# Substitutions in a nanobody against SdpR

The target is the bacterial transcriptional repressor SdpR: MAMKSANPTYDVYTAIADPTRRALLLRLSHEGERNVSELLEPFSISQPAVSKHLRILREAGLVRSRKKGRVRLYAVEASKLQEVHDWVSHFEKYWDDKLGALGEYLDKQKNSKRKT

The starting nanobody, numbered sequentially along its chain, is: QVKLEESGGGSVQAGGSLRLSCAASGHIDSVLSTGWFRQVPGKEREGVARIQLYNDRIWYADSVRDRFTISQDNAKNTVYLQMNSLKLEDTAIYYCTLLVQEDEDDDDVYYVWGQGTQVTVSS

A model of the two together, with the target as the first chain:
């Protein structure tokens, strides 16, 4: 169990590194359950890879699937994204420094005038 | 296992019409969608029109919307593309396709492609 699921290709960060996989997650979040055919329309017309992307996302625990009749439906499973949110949140303090940057700019303007 | 036979291509003057047909044979129970792609030499294939068999929704590329109509005849396992008001830029090889999911326990899907039929639009 743990040994089978501990491979690095299935962690949440690896799964969301790919922009196509991030776009798929957003689309499923906005549109709800979709099958593979529905997900192909905006991305690829000769595309080989949407099913592979969905497999990677499912193995990382970011989508779940269920069978409805003859089709398989995919939906976002967002609980592991909380891990990413928690990690990113440690860096929020670096985003609040806009007033400090403005202050540094204003101080440089004063110093430049003195050199005239 | 699934085989596609396309017909209906040819030459037509700009503003004219053509109707493409694609007959499917073999095991079709695992088909998720059917449609048409086209390819201009030197470019990648692009989607033209698709029917999603799960919910019967139809999609068209912006370049053909209001001019092309996709339809199907389930009794004959045939999909059609009616192409009206044809333009020079519609000249391409047109491919019929099915999107197939062969194994219910597998996430993999794949396209089955026809041989292609040439459509040539001249001024």
């Amino acid at each position: 169990m743990a040994m089978k699921s501990a491979n690095p290709t299935y962690d949440v960060y690896t799964a969301i590194a790919d922009p196509t996989r991030r776009a798929l997650l957003l689309r499923l979040s906005h549109e709800g359950e979709r099958n593979v055919s529905e997900l192909l329309e905006p991305f690829s017309i000769s595309q080989p890879a949407v099913s592979k992307h969905l497999r990677i996302l499912r193995e990382a625990g970011l989508v779940r699937s269920r069978k409805k009749g003859r089709v398989r439906l995919y939906a976002v499973e967002a609980s592991k994204l909380q891990e990413v949110h928690d990690w990113v949140s440690h860096f929020e303090k670096y985003w609040d420094d806009k007033l400090g940057a403005l202050g540094e700019y204003l101080d440089k303007q004063k110093n430049s005038k003195r050199k005239t | 296992q699934v085989k596609l036979e396309e017909s209906g291509g040819g030459s037509v003057q700009a503003g004219g019409s053509l109707r493409l047909s694609c007959a499917a044979s073999g095991h079709i129970d695992s088909v998720l969608s059917t449609g048409w792609f086209r390819q201009v030499p030197g470019k990648e294939r692009e989607g033209v029109a698709r029917i999603q068999l799960y919910n019967d929704r139809i999609w068209y590329a912006d370049s053909v919307r209001d001019r092309f109509t996709i339809s199907q005849d389930n009794a004959k396992n045939t999909v059609y593309l009616q192409m009206n008001s044809l333009k020079l830029e519609d000249t391409a090889i047109y491919y019929c396709t099915l999107l197939v999911q062969e194994d219910e326990d597998d996430d993999d899907v794949y396209y089955v492609w026809g041989q292609g039929t040439q459509v040539t639009v001249s001024s």

All structures and outcomes here come from computation rather than experiment.

## Design 1: Ser33→Val/Asp106→Leu

The Ser33→Val/Asp106→Leu variant is predicted to keep roughly the starting affinity. The binder gives up the groups that hydrogen-bond to target Ser37 and form a salt bridge with target Arg55. The new complex cannot be modelled reliably, so this tolerance goes unexplained. The starting nanobody remains the working design.

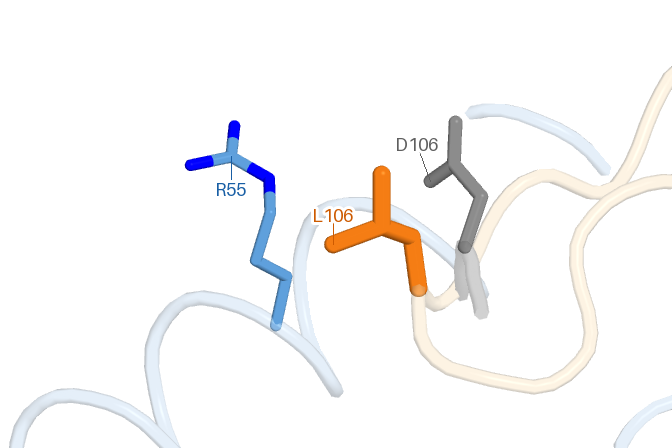
Asp106→Leu beside target Arg55, with the old side chain gray, the new one orange and target residues blue. Dashes in these pictures mark polar contacts in a single prediction; the text follows the consensus of the predictions, so the two can differ.

## Design 2: Ser30→Gln/Val109→Phe

With Ser30→Gln/Val109→Phe, the predicted interaction loses strength. Binder Ser30 only grazes target Arg70, whereas Val109 rests against target Val36. A phenyl ring may be too bulky there, but the new side chains have no dependable placement. Neither substitution is kept.

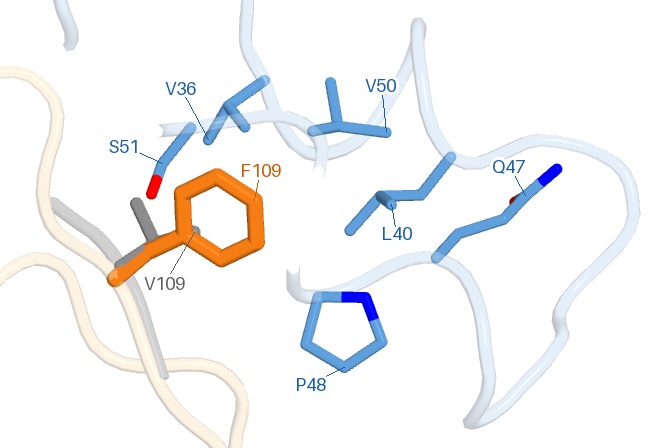
Val109→Phe among target Val36, Leu40, Pro48 and Ser51.

## Design 3: Asp108→Trp/Val109→Gly

Owing to Asp108→Trp/Val109→Gly, the modelled complex weakens. Tryptophan cannot reproduce the salt bridge from Asp108 to target Arg55, and glycine has no side chain to set against target Val36. Either loss could matter, though the new geometry is uncertain. The working design is unchanged.

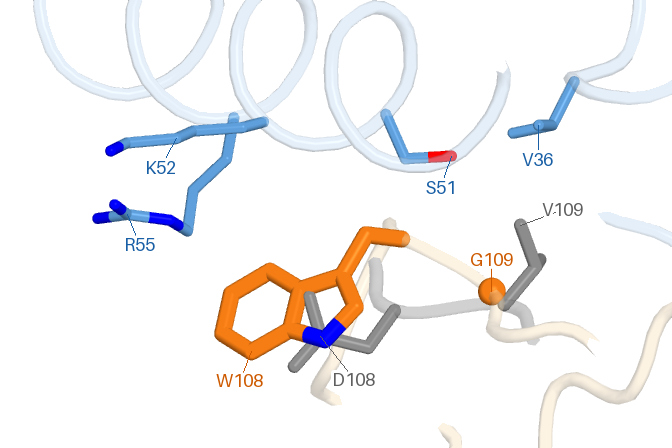
Asp108→Trp/Val109→Gly near target Val36, Ser51, Lys52 and Arg55.

## Design 4: Leu32→Lys/Ser33→Ala

The computed effect of Leu32→Lys/Ser33→Ala is unfavorable for binding. A charge replaces the leucine that lies against target Val71, and the hydroxyl that bonds to target Ser37 disappears. Design 1 tolerates losing that hydroxyl, which casts suspicion on lysine, but no reliable structure confirms this. The pair is dropped.

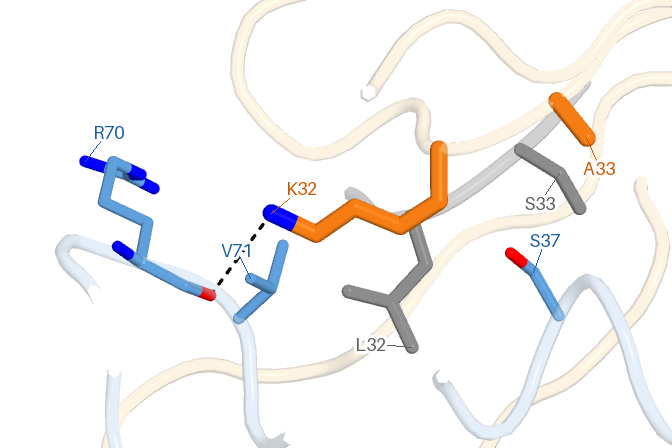
Leu32→Lys/Ser33→Ala beside target Ser37, Arg70 and Val71.

## Design 5: Leu99→Thr/Glu104→Asp

Leu99→Thr/Glu104→Asp is a predicted improvement. Within the binder's third loop, CDR3, Thr99 retains leucine's contact with target Ser37 but not with Leu40. Asp104 keeps a backbone hydrogen bond to target Arg72 while losing glutamate's packing and salt bridge with target Lys67. Binder Arg57 also approaches the like-charged target Arg34. These contacts do not explain the gain, yet this becomes the working design.

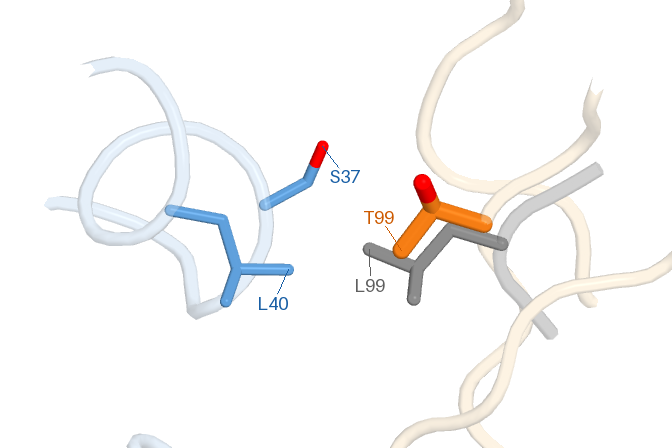
Leu99→Thr next to target Ser37 and Leu40.

## Design 6: Tyr54→Ser/Asp106→Ser

Put simply, Tyr54→Ser/Asp106→Ser is expected to make the binder stick more tightly. In CDR2, position 54 trades packing against target Val71 and Leu73 for a hydrogen bond to target Glu38. Position 106 stays peripheral, brushing target Arg72 instead of Arg55.

Elsewhere, binder Arg50, Gln101 and Tyr111 gain contacts with target Pro42, Arg72 and Ile45, respectively, while binder Gln52 and Asn55 lose hydrogen bonds. The benefit may therefore come from a resettling of the whole interface. Both serines are carried forward.

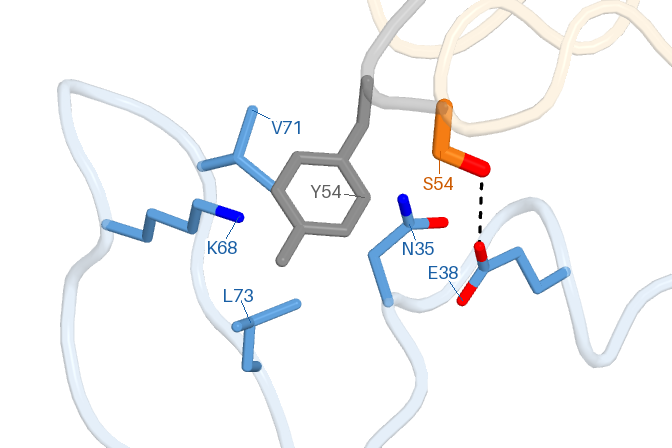
Tyr54→Ser among target Asn35, Glu38, Val71 and Leu73.

## Design 7: Asp107→Pro

The Asp107→Pro variant is predicted to match the working design's affinity. Aspartate lies against target Arg55 and Tyr74, with a salt bridge to target Arg58 and a hydrogen bond to Tyr74. Proline instead nestles among target Ser51, Leu54, Arg55 and Tyr74, and its backbone bonds to Ser51. The broader packing apparently offsets the lost polar bonds. Asp107 stays in the working design.

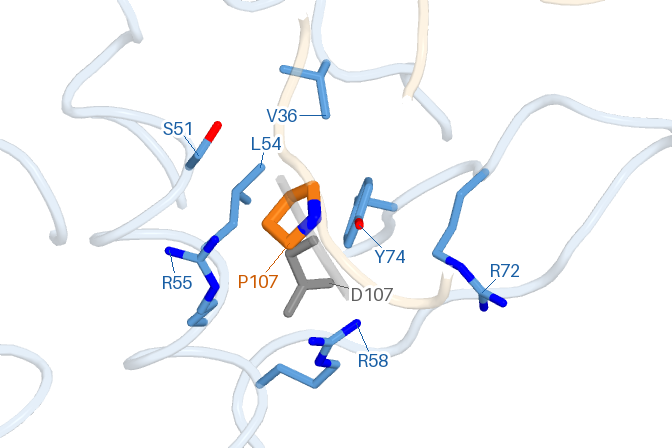
Asp107→Pro among target Ser51, Leu54, Arg55, Arg58 and Tyr74.

## Design 8: Gln52→Glu

With Gln52→Glu, the modelled interaction gains strength. Glutamate preserves glutamine's packing against target Glu38 and adds hydrogen bonds to target Asn35 and Ser37. A carboxylate is a good acceptor, and these bonds seem to outweigh both the nearby negative charge of Glu38 and the loss of binder Asp104's backbone bond to target Arg72. Glu52 is kept.

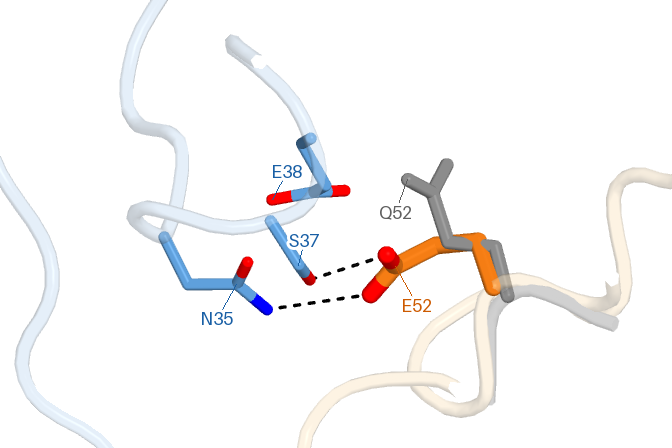
Gln52→Glu beside target Asn35, Ser37 and Glu38.

## Design 9: Asn55→Tyr/Tyr111→Arg

Owing to Asn55→Tyr/Tyr111→Arg, the predicted complex weakens greatly. In the current model, binder Asn55 hydrogen-bonds to target Glu38. Tyr111 lies along target Ser44, Ile45 and Gln47, bonding to Gln47 and the Ser44 backbone. Flexible, charged arginine is plausibly a poor replacement for that ring, but the variant's placement is uncertain and either change could be responsible. Both are discarded.

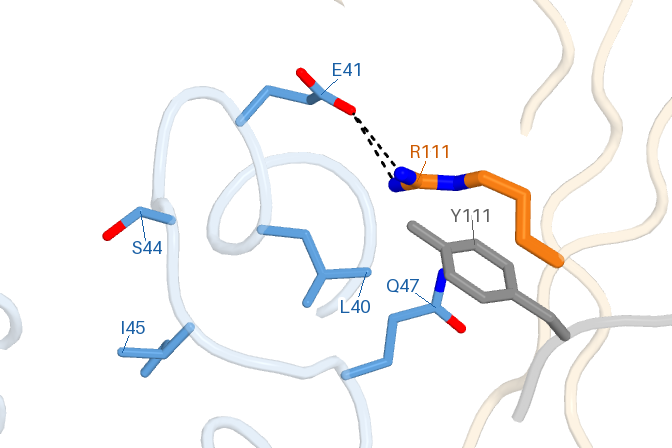
Tyr111→Arg near target Ser44, Ile45 and Gln47.

## Design 10: Asp107→Thr/Asp108→Glu

The computed effect of Asp107→Thr/Asp108→Glu is unfavorable for binding. Thr107 bonds to target Ser51 and touches Tyr74, but loses the salt bridge to target Arg58 and the hydrogen bond to Tyr74. Unlike proline, it does not pack against target Leu54, so it may compensate less well. Binder position 108 makes only glancing contact before and after. Neither substitution is kept.

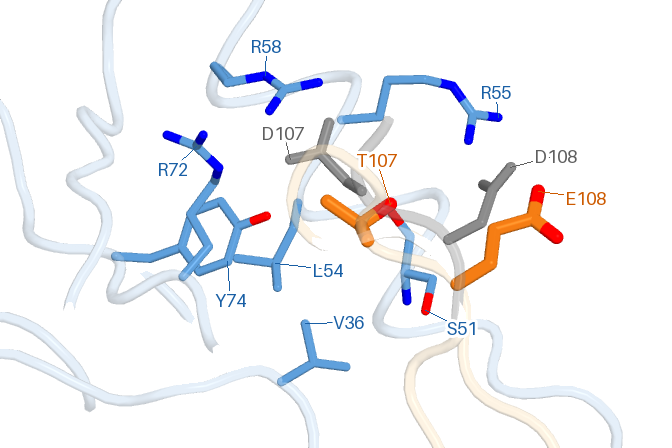
Asp107→Thr/Asp108→Glu near target Ser51, Arg55, Arg58 and Tyr74.

## Design 11: Ser106→Asp/Val109→Asn

Ser106→Asp/Val109→Asn is a predicted setback. Binder position 106 hardly engages the target with either side chain. Asn109 keeps valine's contact with target Val36, reaches target Pro48 and hydrogen-bonds to target Ser51. Stripping water from an amide beside nonpolar residues may cost more than the new bond returns. The working design stands.

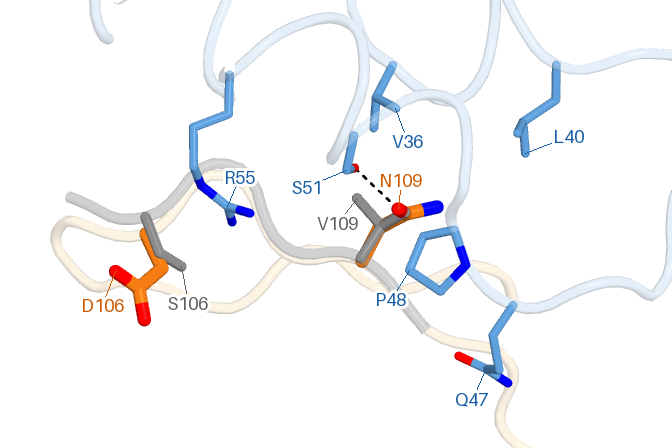
Ser106→Asp/Val109→Asn with target Val36, Pro48, Ser51 and Arg55.

## Design 12: Thr99→Ile/Asp107→Pro

Thr99→Ile/Asp107→Pro is expected to make the binder hold on more tightly. Ile99 packs against target Leu40, which threonine only skims. Pro107 again exchanges aspartate's polar bonds for a seat against target Ser51, Leu54 and Tyr74. Binder Asp104 takes over from Asp103 in pairing with target Lys67, and binder Gln101 meets target Val71.

Proline alone is neutral in design 7, which suggests a role for isoleucine, although that comparison predates Glu52. Both substitutions enter the working design.

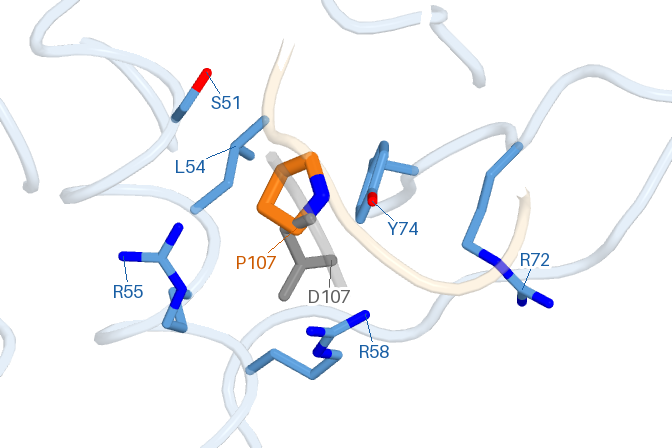
Asp107→Pro beside target Ser51, Leu54, Arg58 and Tyr74.

## Design 13: Ile28→Thr/Asp29→Asn

The Ile28→Thr/Asp29→Asn variant is predicted to keep about the same affinity. In CDR1, position 28 has no consistent partner either way, and Asn29 loosens aspartate's contact with target Arg70. Binder Asp105 gains a salt bridge to target Arg58, with no evident net benefit. The pair is not adopted.

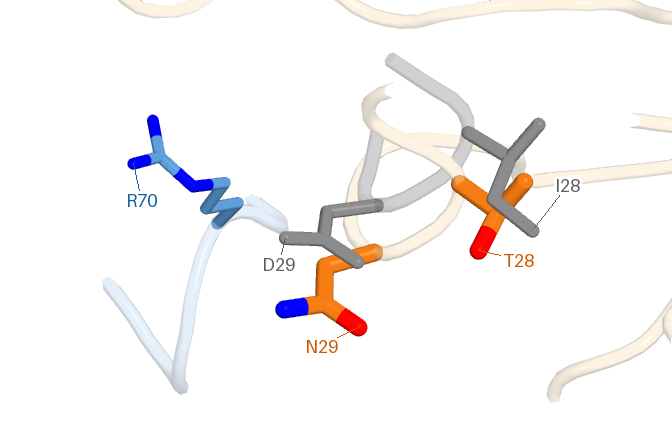
Ile28→Thr/Asp29→Asn near target Arg70.

## Design 14: Trp59→Met/Asp108→Trp

With Trp59→Met/Asp108→Trp, the modelled interaction loses strength. Binder Trp59 covers target Pro42 and Phe43, while methionine reaches only Pro42. Trp108 lies against target Gln47, Ser51 and Lys52 but forfeits the salt bridge to target Arg55. The added packing apparently fails to repay these losses, and neither change is kept.

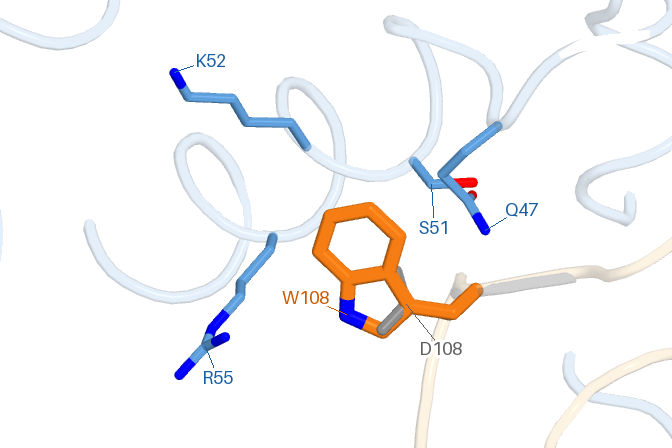
Asp108→Trp among target Gln47, Ser51, Lys52 and Arg55.

## Design 15: Asn55→Arg/Asp56→Gly

Owing to Asn55→Arg/Asp56→Gly, the predicted complex strengthens. Binder Asn55 by now only brushes target Glu38. Arginine forms a salt bridge with it, bonds to the backbone of target Glu33 and lies against target Arg34 despite their shared charge. Neighbors adjust: binder Ser54 switches from target Glu38 to Asn35, and binder Glu52 loses its bond to target Ser37.

Position 56 has no stable contact before or after, though glycine could help by freeing the loop, so the credit cannot be divided. Both substitutions are carried forward.

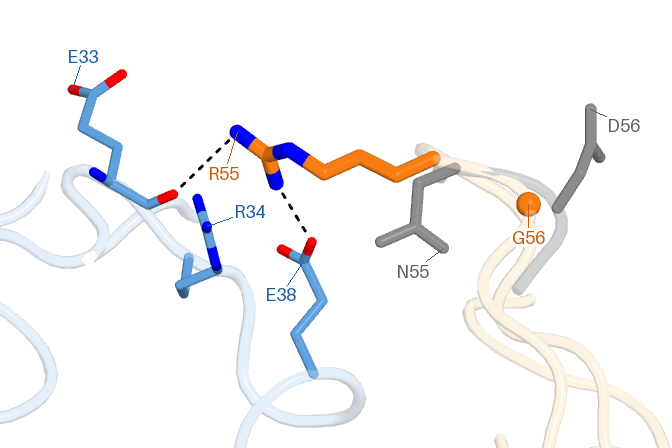
Asn55→Arg/Asp56→Gly beside target Glu33, Arg34 and Glu38.

## Design 16: Asp29→Asn

The computed effect of Asp29→Asn is neutral for binding. Contact with target Arg70 fades, while binder Ser30 bonds to that residue's backbone and binder Ser54 regains its bond to target Glu38. The charge at position 29 thus seems dispensable. The working design retains aspartate.

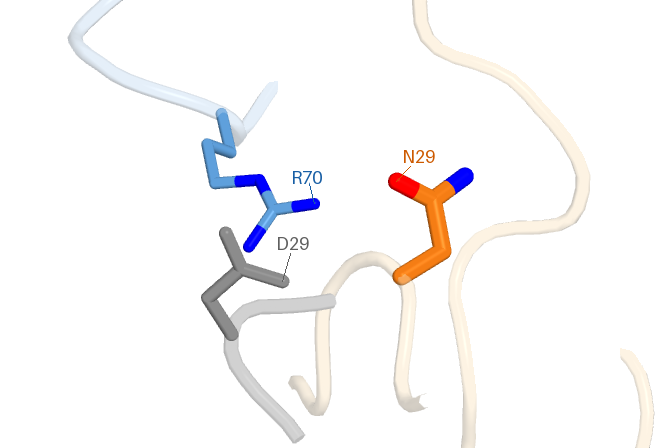
Asp29→Asn near target Arg70, with the old binder laid onto the new pose.

## Design 17: Asp29→Asn/Glu102→Val

Asp29→Asn/Glu102→Val is predicted to be a neutral change. Asn29 again makes lighter contact with target Arg70. Neither glutamate nor valine at binder position 102 engages the target steadily, which may explain why such different chemistry is tolerated. Neither substitution is adopted.

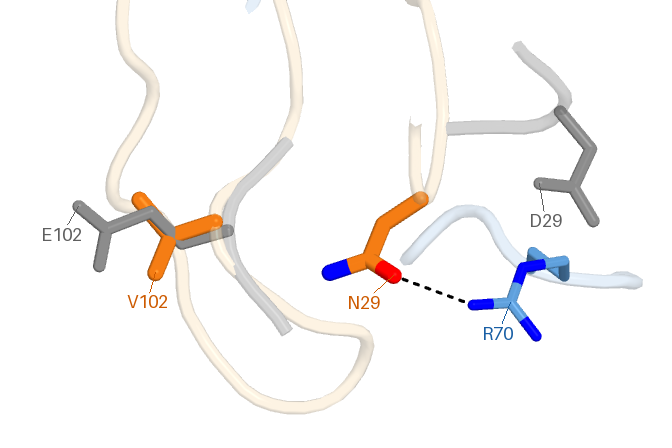
Asp29→Asn/Glu102→Val with target Arg70, the old binder superimposed on the new pose.

## Design 18: Asp29→Tyr/Arg55→Gln

Asp29→Tyr/Arg55→Gln is expected to make the binder stick less tightly. Tyr29 swaps packing against target Arg70 for a backbone hydrogen bond. Binder Gln55 only grazes target Arg34 and Glu38, losing the salt bridge and the bond to target Glu33. This fits a preference for a long, positive side chain there, although tyrosine may also contribute. The pair is dropped.

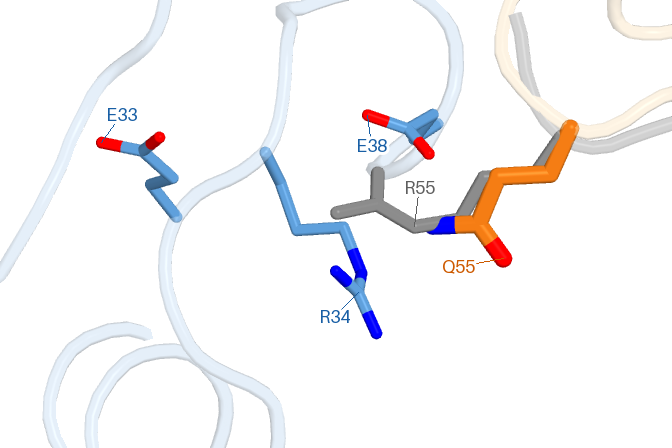
Binder Arg55→Gln beside target Glu33, Arg34 and Glu38.

## What SdpR wants from a binder

The best overall is design 15, predicted to bind far better than the start. It carries Gln52→Glu/Tyr54→Ser/Asn55→Arg/Asp56→Gly/Leu99→Ile/Glu104→Asp/Asp106→Ser/Asp107→Pro, and its interface is modelled with moderate confidence.

Its sequence is: QVKLEESGGGSVQAGGSLRLSCAASGHIDSVLSTGWFRQVPGKEREGVARIELSRGRIWYADSVRDRFTISQDNAKNTVYLQMNSLKLEDTAIYYCTLIVQEDDDSPDVYYVWGQGTQVTVSS

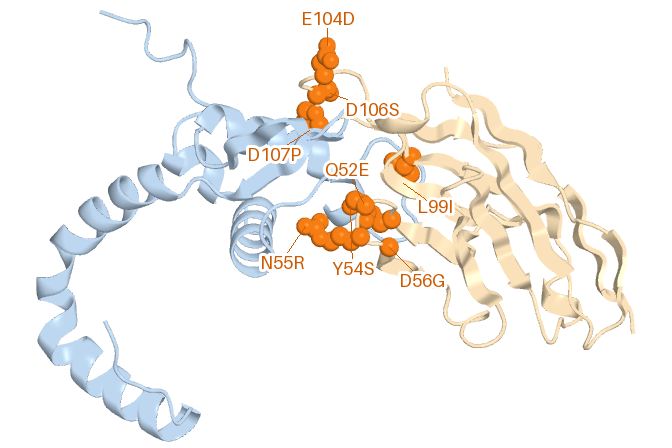
The whole final complex, with the target pale blue, the binder pale orange and side chains that differ from the start as orange spheres.

Around target Glu33 to Glu38, the predictions favor a polar CDR2: an acceptor such as Glu52 and a small hydroxyl such as Ser54 facing target Asn35, and a long, positive Arg55 facing target Glu38. Only the benefit of Glu52 is seen in isolation.

On the neighboring nonpolar surface, they favor aliphatic and aromatic side chains. Binder Ile99 meets target Leu40, Val109 meets target Val36 and Pro48, and Leu32 meets target Val71. Binder Phe37, Trp59, Tyr111 and Trp113, together with Arg50, cover the target loop from Pro42 to Ile45.

Along the target's basic patch, the favored design pairs binder Asp104, Asp105 and Asp108 with target Lys67, Arg72 and Arg55, respectively, while binder Gln101 bonds to the target backbone. Binder position 107 accepts either aspartate's salt bridge or proline's packing, and positions 28 and 102 appear tolerant.

The predictions argue against replacing binder Val109 with a bulky, polar or absent side chain, enlarging Asp108, putting a charge at Leu32, shrinking Trp59 or Arg55, and especially the pair that replaces Tyr111 with arginine. Each of these cautions is inferred from paired substitutions.